Client: A phenylalanine on a target helix meets both helices of my minibinder's binding face. The target is an FRG domain-containing protein.

Target sequence: MSNKPLGQIDSVSDLLRHLKTTLGGEVVWYRGQVDSGWSLMPSLARRREWLDAELEMLKRFKQNAYSRLRERPEGEWEWLFLAQHHGVPTRLIDWTENPLMGLYFATERSAAHETVEGKLWLLRPEELNQQTWGDSKILLFGQDGILDDYLPHVVSTKPGASPIAAIASRSFDRIVAQSGTFTVNHKRHTPLEDVHAGDCVESFTIPAYSKEPIRAELEAFGITAASVYPELSNLGSYVKGLY

Starting binder: SEYRLSSVEAMARLIRQLLRALRDSPGRDPALTRIAREVLEVIKGDPRFERYARAIKEELGIDYER

A model of the two together, with the target as the first chain:
Amino acid sequence: MSNKPLGQIDSVSDLLRHLKTTLGGEVVWYRGQVDSGWSLMPSLARRREWLDAELEMLKRFKQNAYSRLRERPEGEWEWLFLAQHHGVPTRLIDWTENPLMGLYFATERSAAHETVEGKLWLLRPEELNQQTWGDSKILLFGQDGILDDYLPHVVSTKPGASPIAAIASRSFDRIVAQSGTFTVNHKRHTPLEDVHAGDCVESFTIPAYSKEPIRAELEAFGITAASVYPELSNLGSYVKGLY
Amino acid sequence: SEYRLSSVEAMARLIRQLLRALRDSPGRDPALTRIAREVLEVIKGDPRFERYARAIKEELGIDYER
């Protein structure tokens, strides 16, 4: 693997120091993962069974979601975002524009991962799109037609296309109160750290021993499970987790 | 958002979030004070963040000799 971490983060101020040193003002998206051994892949690609069942899982989700929704998704992309939000494996990787949120997800409390090193990934989405498509523009789902080739049910004219960075429209925030920044994989699922020779991403590690101190700092910032997962259905899990 | 936050704007958002936390903290949380001082060290001398450094100093009650 050609994408060696640039250093480690032990605190919020370390994060800032590394960002200031590493970045020169370009657009950057962040993704935290609690296990530094996890590749940058959409959940769909982590199991063969899920990959083979992509269309069936989406169909079943739609069939069972209709009566439970206050507002209907508009079009196939919004269905995909909703499915992703509710844990259906999809071709989407979630990103955030807020580095503190990235740090939250890299340090999120989990019994399985408290003794495991975490990782914060940095993506340059304009560079990804420049190398994938030849245009640095960050695309808009539902408006930029090149994205429609990435829909799961569409027969592609470009098998083997690389992932592309795009955003959801403001209507996605209306349906699900979450960030709308994604990369979407095509049919071939290469870990993003290996796409374009890893030129579009960089990473920092978070030592396991730093996770709890970092969570305490984030809590002082007001970043907690309750603020990250504001829907009422998630509040119960948050409250239970306090005890 | 409009989907395009530069790394500079991302740092600025972080600092604004820190400033909100400082203003909302009854009696000044010592952890926030420590973080605020550390952030000042990171951004000092950088003209892109001069107004933020000034704002943090104000919230901490540090004398401002221009």

Consultant: That is target Phe221, part of a hydrophobic surface with Leu16 and Leu100. Every structure and binding outcome we discuss is a computer prediction, not a measurement. Each variant is compared with the best design so far, the parent sequence.

Client: Start with L5S, S7N, R34Y and E38N together. Better, worse or a tie?

Consultant: Binder Leu5 rests on target Glu97, Ser7 meets target Leu23 and Glu26, Arg34 forms a salt bridge with target Glu217, and Glu38 hydrogen-bonds to target Ser13. The prediction is far worse. No reliable pose emerges, and the blame cannot be assigned to one mutation.

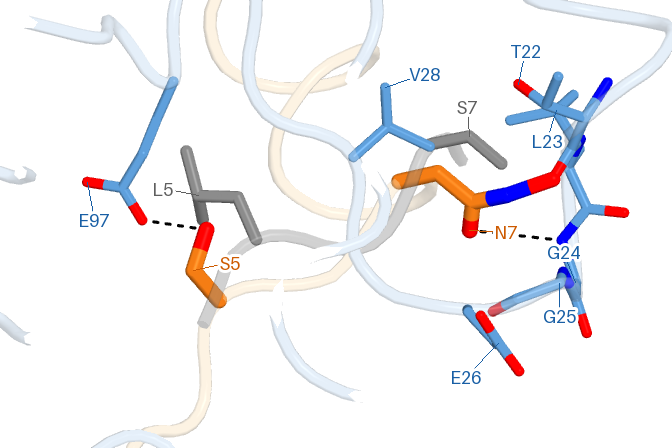
S7N and L5S near target Leu23, Glu26 and Glu97, with old side chains gray, new ones orange and target residues blue. Throughout, dashed lines are the polar contacts of just the one model drawn; the discussion ignores those that don't recur across predictions.

Client: Does R4N favour or disfavour binding?

Consultant: Arg4, in the binder's opening loop, lies against target Val27. The mutation is predicted to do neither. Asparagine only grazes that valine, suggesting that a long side chain adds little here.

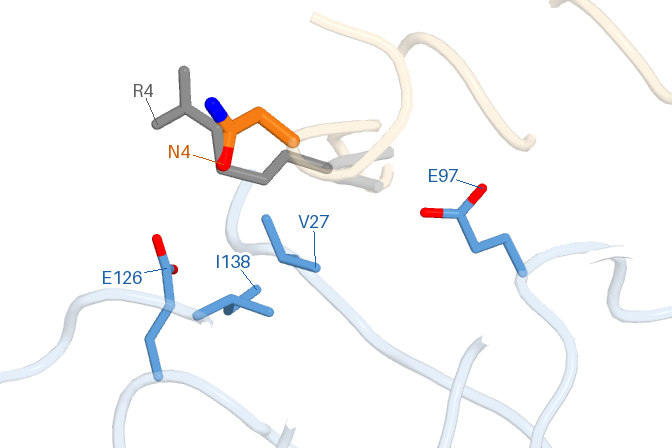
R4N beside target Val27, Glu97, Glu126 and Ile138.

Client: Does the A10Y variant hold the target more tightly?

Consultant: Ala10, in the binder's first helix, just reaches target Tyr30, Glu97 and Pro99. Seemingly not; the modelled grip loosens. Tyrosine presses against target Glu97, Asn98 and Pro99, while binder Val39 loses target Leu16. The bulky ring may nudge the binder out of its seat.

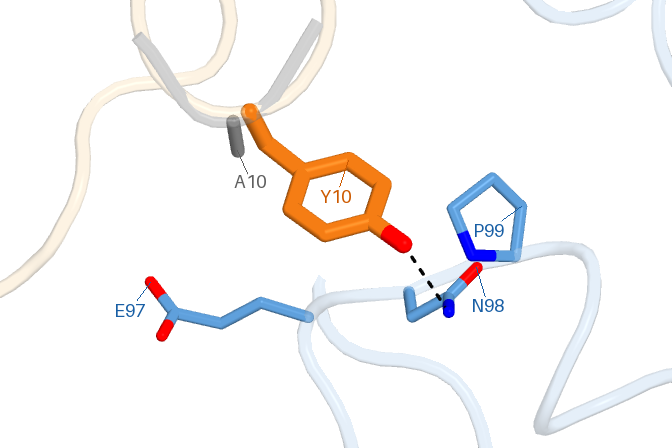
A10Y near target Glu97, Asn98 and Pro99, with the old binder laid onto the new pose.

Client: L18K, D29N, L32V and I35A: good idea or bad for binding?

Consultant: Binder Leu18 and Ile35 both contact target Phe221, with Ile35 also on target Glu217. Binder Leu32 sits against target Ala220, which Asp29 skims. Bad idea; predicted binding drops sharply, leaving no dependable pose. Stripping hydrophobic cover from the phenylalanine is a plausible cause, though the four effects are entangled.

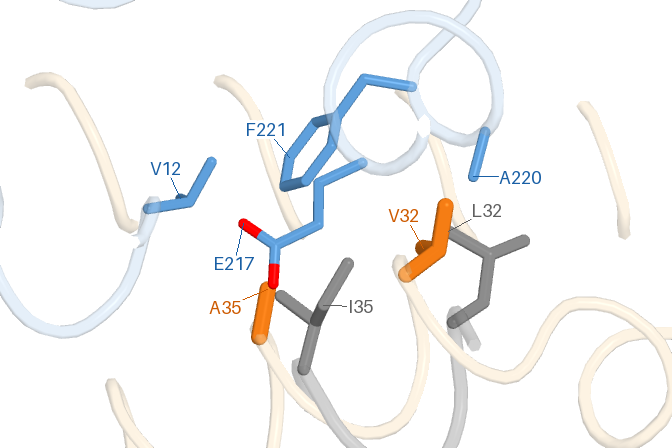
I35A and L32V laid onto the earlier pose, near target Glu217, Ala220 and Phe221.

Client: I'm thinking about V42L. Worth it?

Consultant: Val42, in the binder's second helix, touches target Leu16 and Arg17, and its backbone hydrogen-bonds to target Lys20. Not for binding; little change is expected. Leucine lies against all three, but binder Val39 loses target Leu16, so gains and losses may cancel.

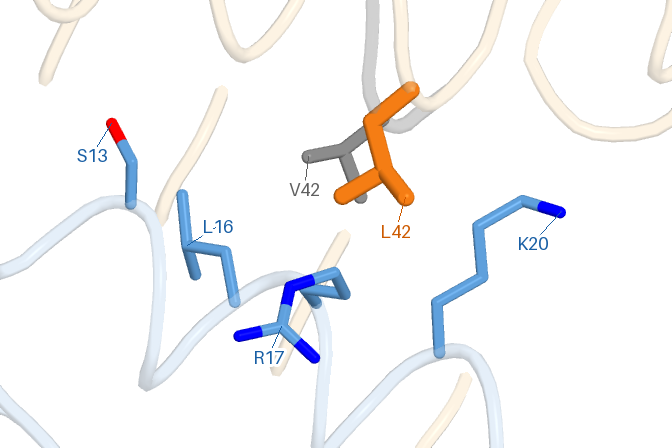
V42L among target Ser13, Leu16, Arg17 and Lys20.

Client: Suppose I35N were present. Would this be a poorer binder?

Consultant: Ile35, in the binder's second helix, nestles against target Glu217 and Phe221. Yes, a poorer one by prediction, with no trustworthy pose. Asparagine is similar in size but polar, so this spot probably needs a hydrophobic side chain against the ring.

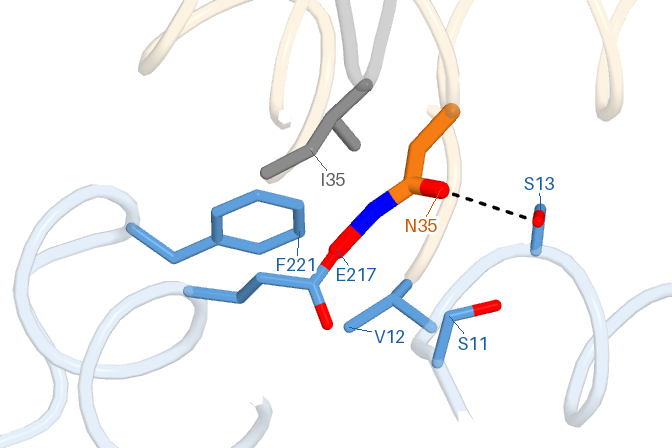
I35N near target Ser13, Glu217 and Phe221.

Client: How would you tag S7H, M11Y, L32Y and V42E: better, worse or tie?

Consultant: Binder Ser7 meets target Leu23 and Glu26, Met11 covers target Leu16, Leu19 and Lys20, Leu32 touches target Ala220, and Val42 touches target Leu16 and Arg17. Worse, as computed. Yet His7 adds hydrogen bonds to target Thr22 and Tyr30, Tyr11 reaches target Leu23, and Tyr32 bonds to the target's Ala220 backbone. Glu42 loses target Leu16, which might contribute, but the contacts don't readily explain the decline.

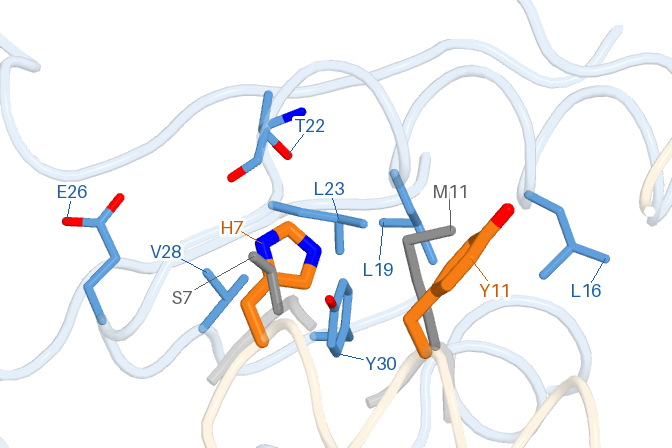
S7H and M11Y near target Leu16, Leu19, Thr22, Leu23 and Tyr30.

Client: Do S7Q, Q17F, V42L and D46N together favour binding?

Consultant: Binder Ser7 and Val42 sit as just described, Gln17 leans on target Phe221, and Asp46 forms a salt bridge with target Lys20. The set is predicted to disfavour binding strongly, and no clear pose appears. V42L alone is neutral, so suspicion falls on the other three or the combination.

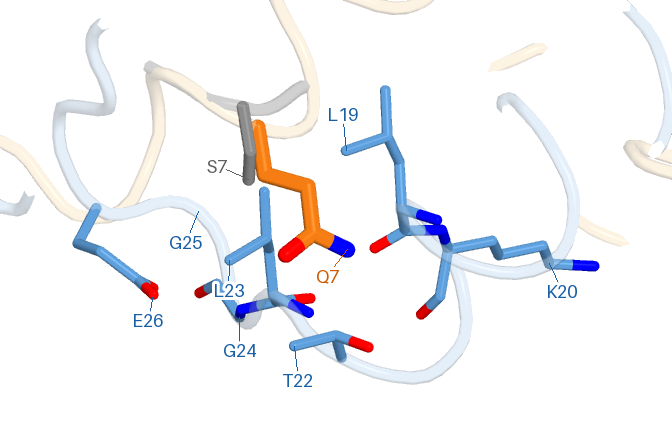
S7Q laid onto the earlier pose, near target Leu19, Leu23 and Glu26.

Client: Does V42I give a tighter hold?

Consultant: Binder Val42 still rests on target Leu16 and Arg17. Seemingly yes; predicted binding improves. Isoleucine contacts target Ser13, Arg17 and Lys20. Since leucine brings no gain, shape probably matters: isoleucine adds a carbon while keeping valine's branch near the backbone. This variant becomes the parent sequence.

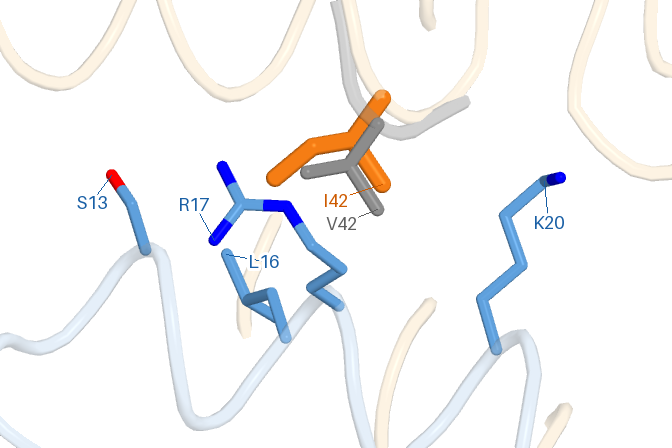
V42I among target Ser13, Leu16, Arg17 and Lys20.

Client: Y3F, L5Y, V8S and R34H: good idea or bad?

Consultant: Binder Tyr3 touches target Ile167, Leu5 meets target Glu97 and the Val28 backbone, Val8 brushes target Gly24, and Arg34 pairs with target Glu217. Bad idea; computed binding drops. Phe3 keeps its contact and Ser8 gains a hydrogen bond to target Gly24, but Tyr5 lacks the backbone bond and His34 finds no lasting partner. Either loss could contribute.

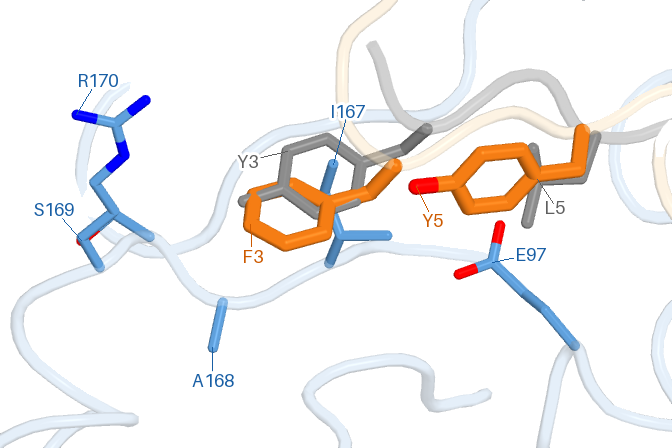
Y3F and L5Y near target Glu97, Ile167 and Arg170.

Client: Is V39I worth making?

Consultant: Val39, in the binder's second helix, touches target Leu16. Not for binding, which is expected to stay level. Isoleucine meets the same leucine, so the extra carbon apparently finds nothing new.

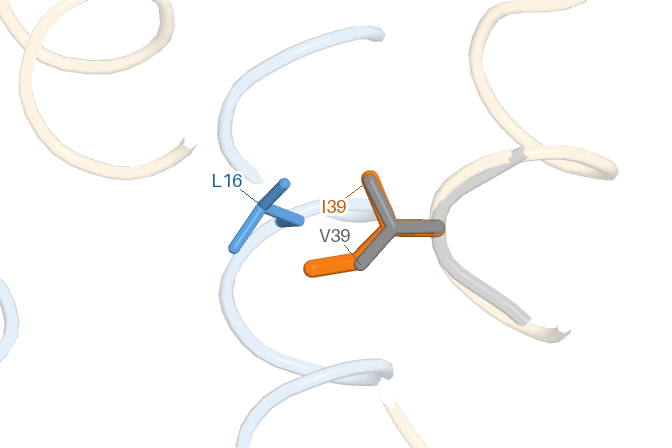
V39I beside target Leu16.

Client: With Q17W, would the binder be poorer?

Consultant: Binder Gln17 lies on target Phe221 and hydrogen-bonds to its backbone. No, it is predicted to be about as good as before. Tryptophan spreads over target Leu100, Phe221 and Ile223 but gives up that bond, perhaps an even trade.

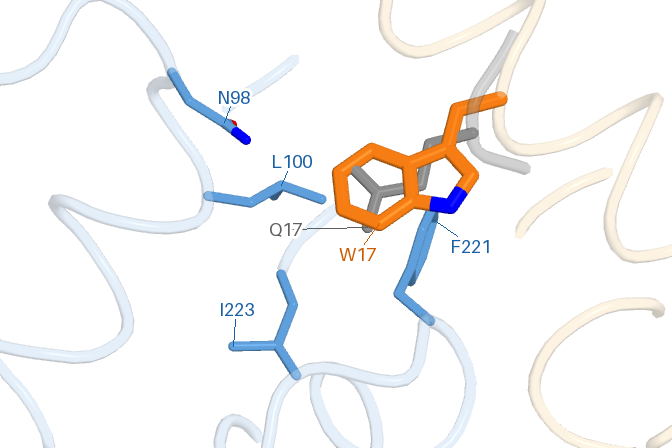
Q17W near target Leu100, Phe221 and Ile223.

Client: And S6V: better, worse or tie?

Consultant: Ser6, just before the binder's first helix, sits against target Gly25. Far worse, the prediction says. Valine makes only glancing contact with target Val27, and binder Ser7 loses its hydrogen bonds to target Gly24 and Glu26. Serine's hydroxyl may cap the helix and align this stretch, which valine cannot do.

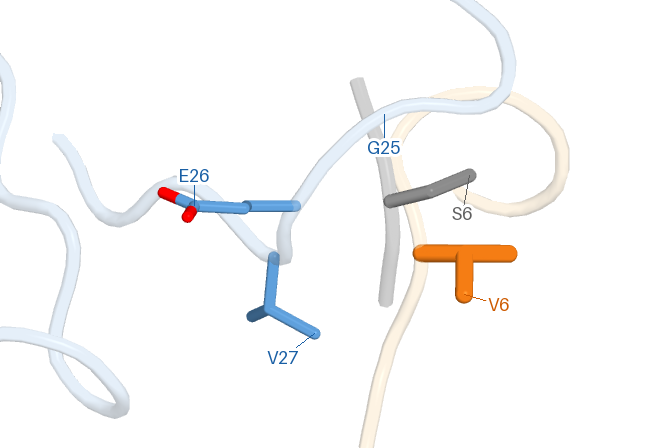
S6V beside target Gly25, Glu26 and Val27.

Client: Which way does E38Q push binding?

Consultant: Binder Glu38 touches target Ser13 and hydrogen-bonds to it. The mutation is predicted to disfavour binding. Glutamine keeps both interactions, so the contacts don't explain this. Possibly the negative charge strengthens the bond or complements nearby target Arg17.

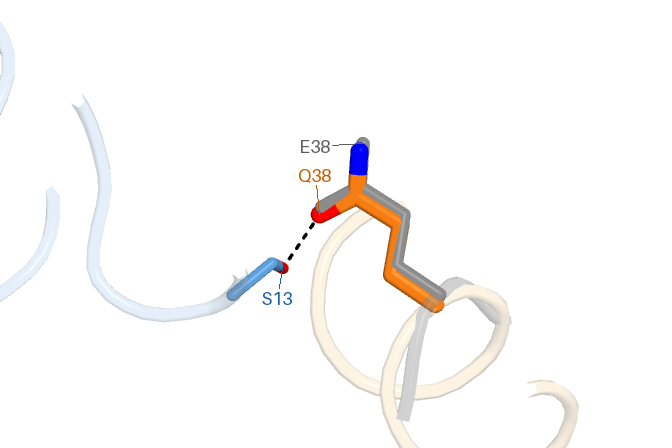
E38Q beside target Ser13.

Client: Does the S6T variant grip more tightly?

Consultant: Binder Ser6, again, rests on target Gly25. Seemingly yes; the modelled grip tightens. Threonine keeps that contact, binder Arg4 gains a hydrogen bond to the same glycine, and binder Phe49 reaches target Lys20. Threonine resembles valine in shape but retains a hydroxyl, which suggests that this group matters. S6T joins V42I in the parent sequence.

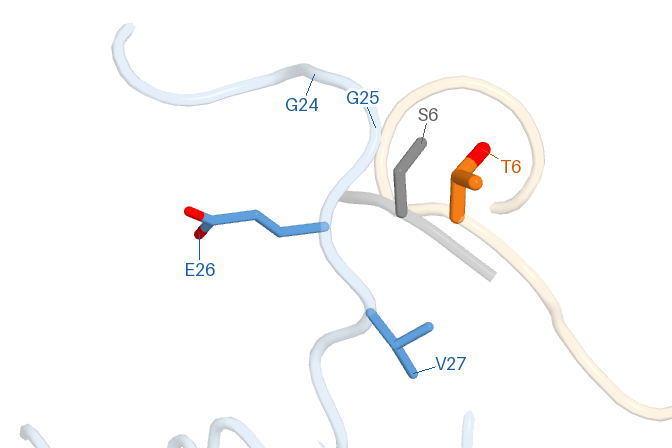
S6T beside target Gly24, Gly25, Glu26 and Val27.

Client: R4A, S7P, V8I and A31I: good or bad for binding?

Consultant: Binder Arg4 now engages target Gly25, Val27 and Glu126. Ser7 and Val8 touch target Leu23 and hydrogen-bond to the loop that follows it, while binder Ala31 has no regular partner. Good idea; predicted affinity rises, and all four enter the parent sequence. Ala4 keeps target Val27, Pro7 fits against target Leu19, Leu23 and Val28, Ile8 meets target Lys20, and Ile31 reaches target Ala216, Glu217 and Ala220. Binder Tyr3 and Leu5 gain backbone hydrogen bonds to target Trp29 and Val28. These gains may outweigh the lost polar contacts, but no single mutation can take the credit.

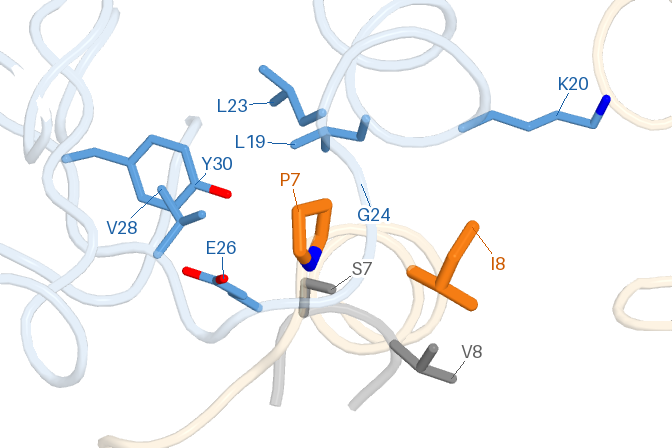
S7P and V8I near target Leu19, Lys20, Leu23 and Val28.

Client: What about E2D, M11R, L18W and E38L? Worth it?

Consultant: Binder Glu2 hardly reaches target Glu97 and Arg170, Met11 covers target Leu16, Leu19 and Lys20, Leu18 touches target Phe221, and Glu38 bonds to target Ser13. Probably not; binding is predicted to fall steeply, with no convincing pose. A charge among the leucines, crowding at the phenylalanine and a lost hydrogen bond are all possible causes.

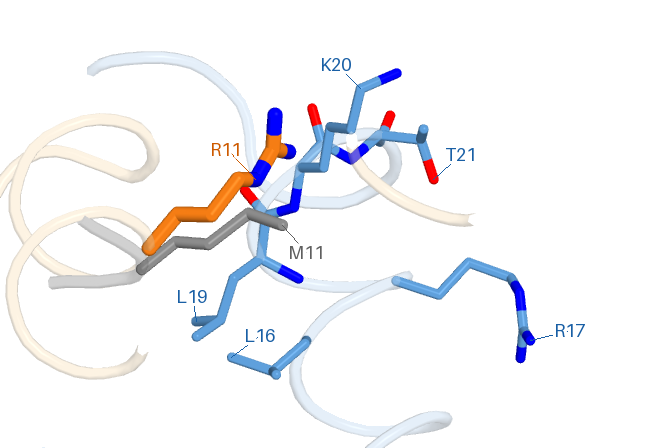
M11R laid onto the earlier pose, near target Leu16, Leu19 and Lys20.

Client: Which design comes out best overall?

Consultant: The one carrying R4A, S6T, S7P, V8I, A31I and V42I. It is predicted to bind far better than the start, with a confidently modelled interface.

Final binder: SEYALTPIEAMARLIRQLLRALRDSPGRDPILTRIAREVLEIIKGDPRFERYARAIKEELGIDYER

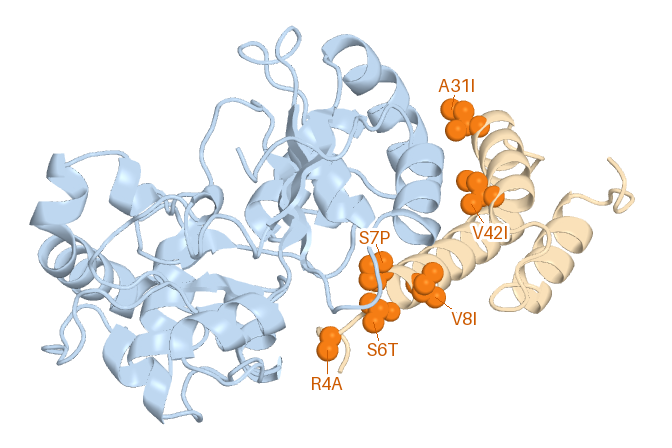
The final complex, with the target pale blue, the binder pale orange and side chains that differ from the start as orange spheres.

Client: So what does this target want from a binder?

Consultant: The predictions favour a hydrophobic centre, with binder Met11 and Leu14 over target Leu16, and binder Leu18, Leu32 and Ile35 around target Phe221. Of these, only Ile35 is probed alone. At the edges, they favour threonine at binder position 6, glutamate at 38 facing target Ser13, and isoleucine at 42. Binder Ala4, Pro7, Ile8 and Ile31 are favoured as a set, with the opening loop hydrogen-bonded along target Val28 and Trp29. Binder Arg34 and Asp46 keep salt bridges to target Glu217 and Lys20, though their separate worth is unknown.

Binder positions 4, 17 and 39 tolerate the single mutations discussed, without gain. The predictions argue against a polar residue at 35, a bulky ring at 10, losing the hydroxyl at 6 and neutralising the charge at 38.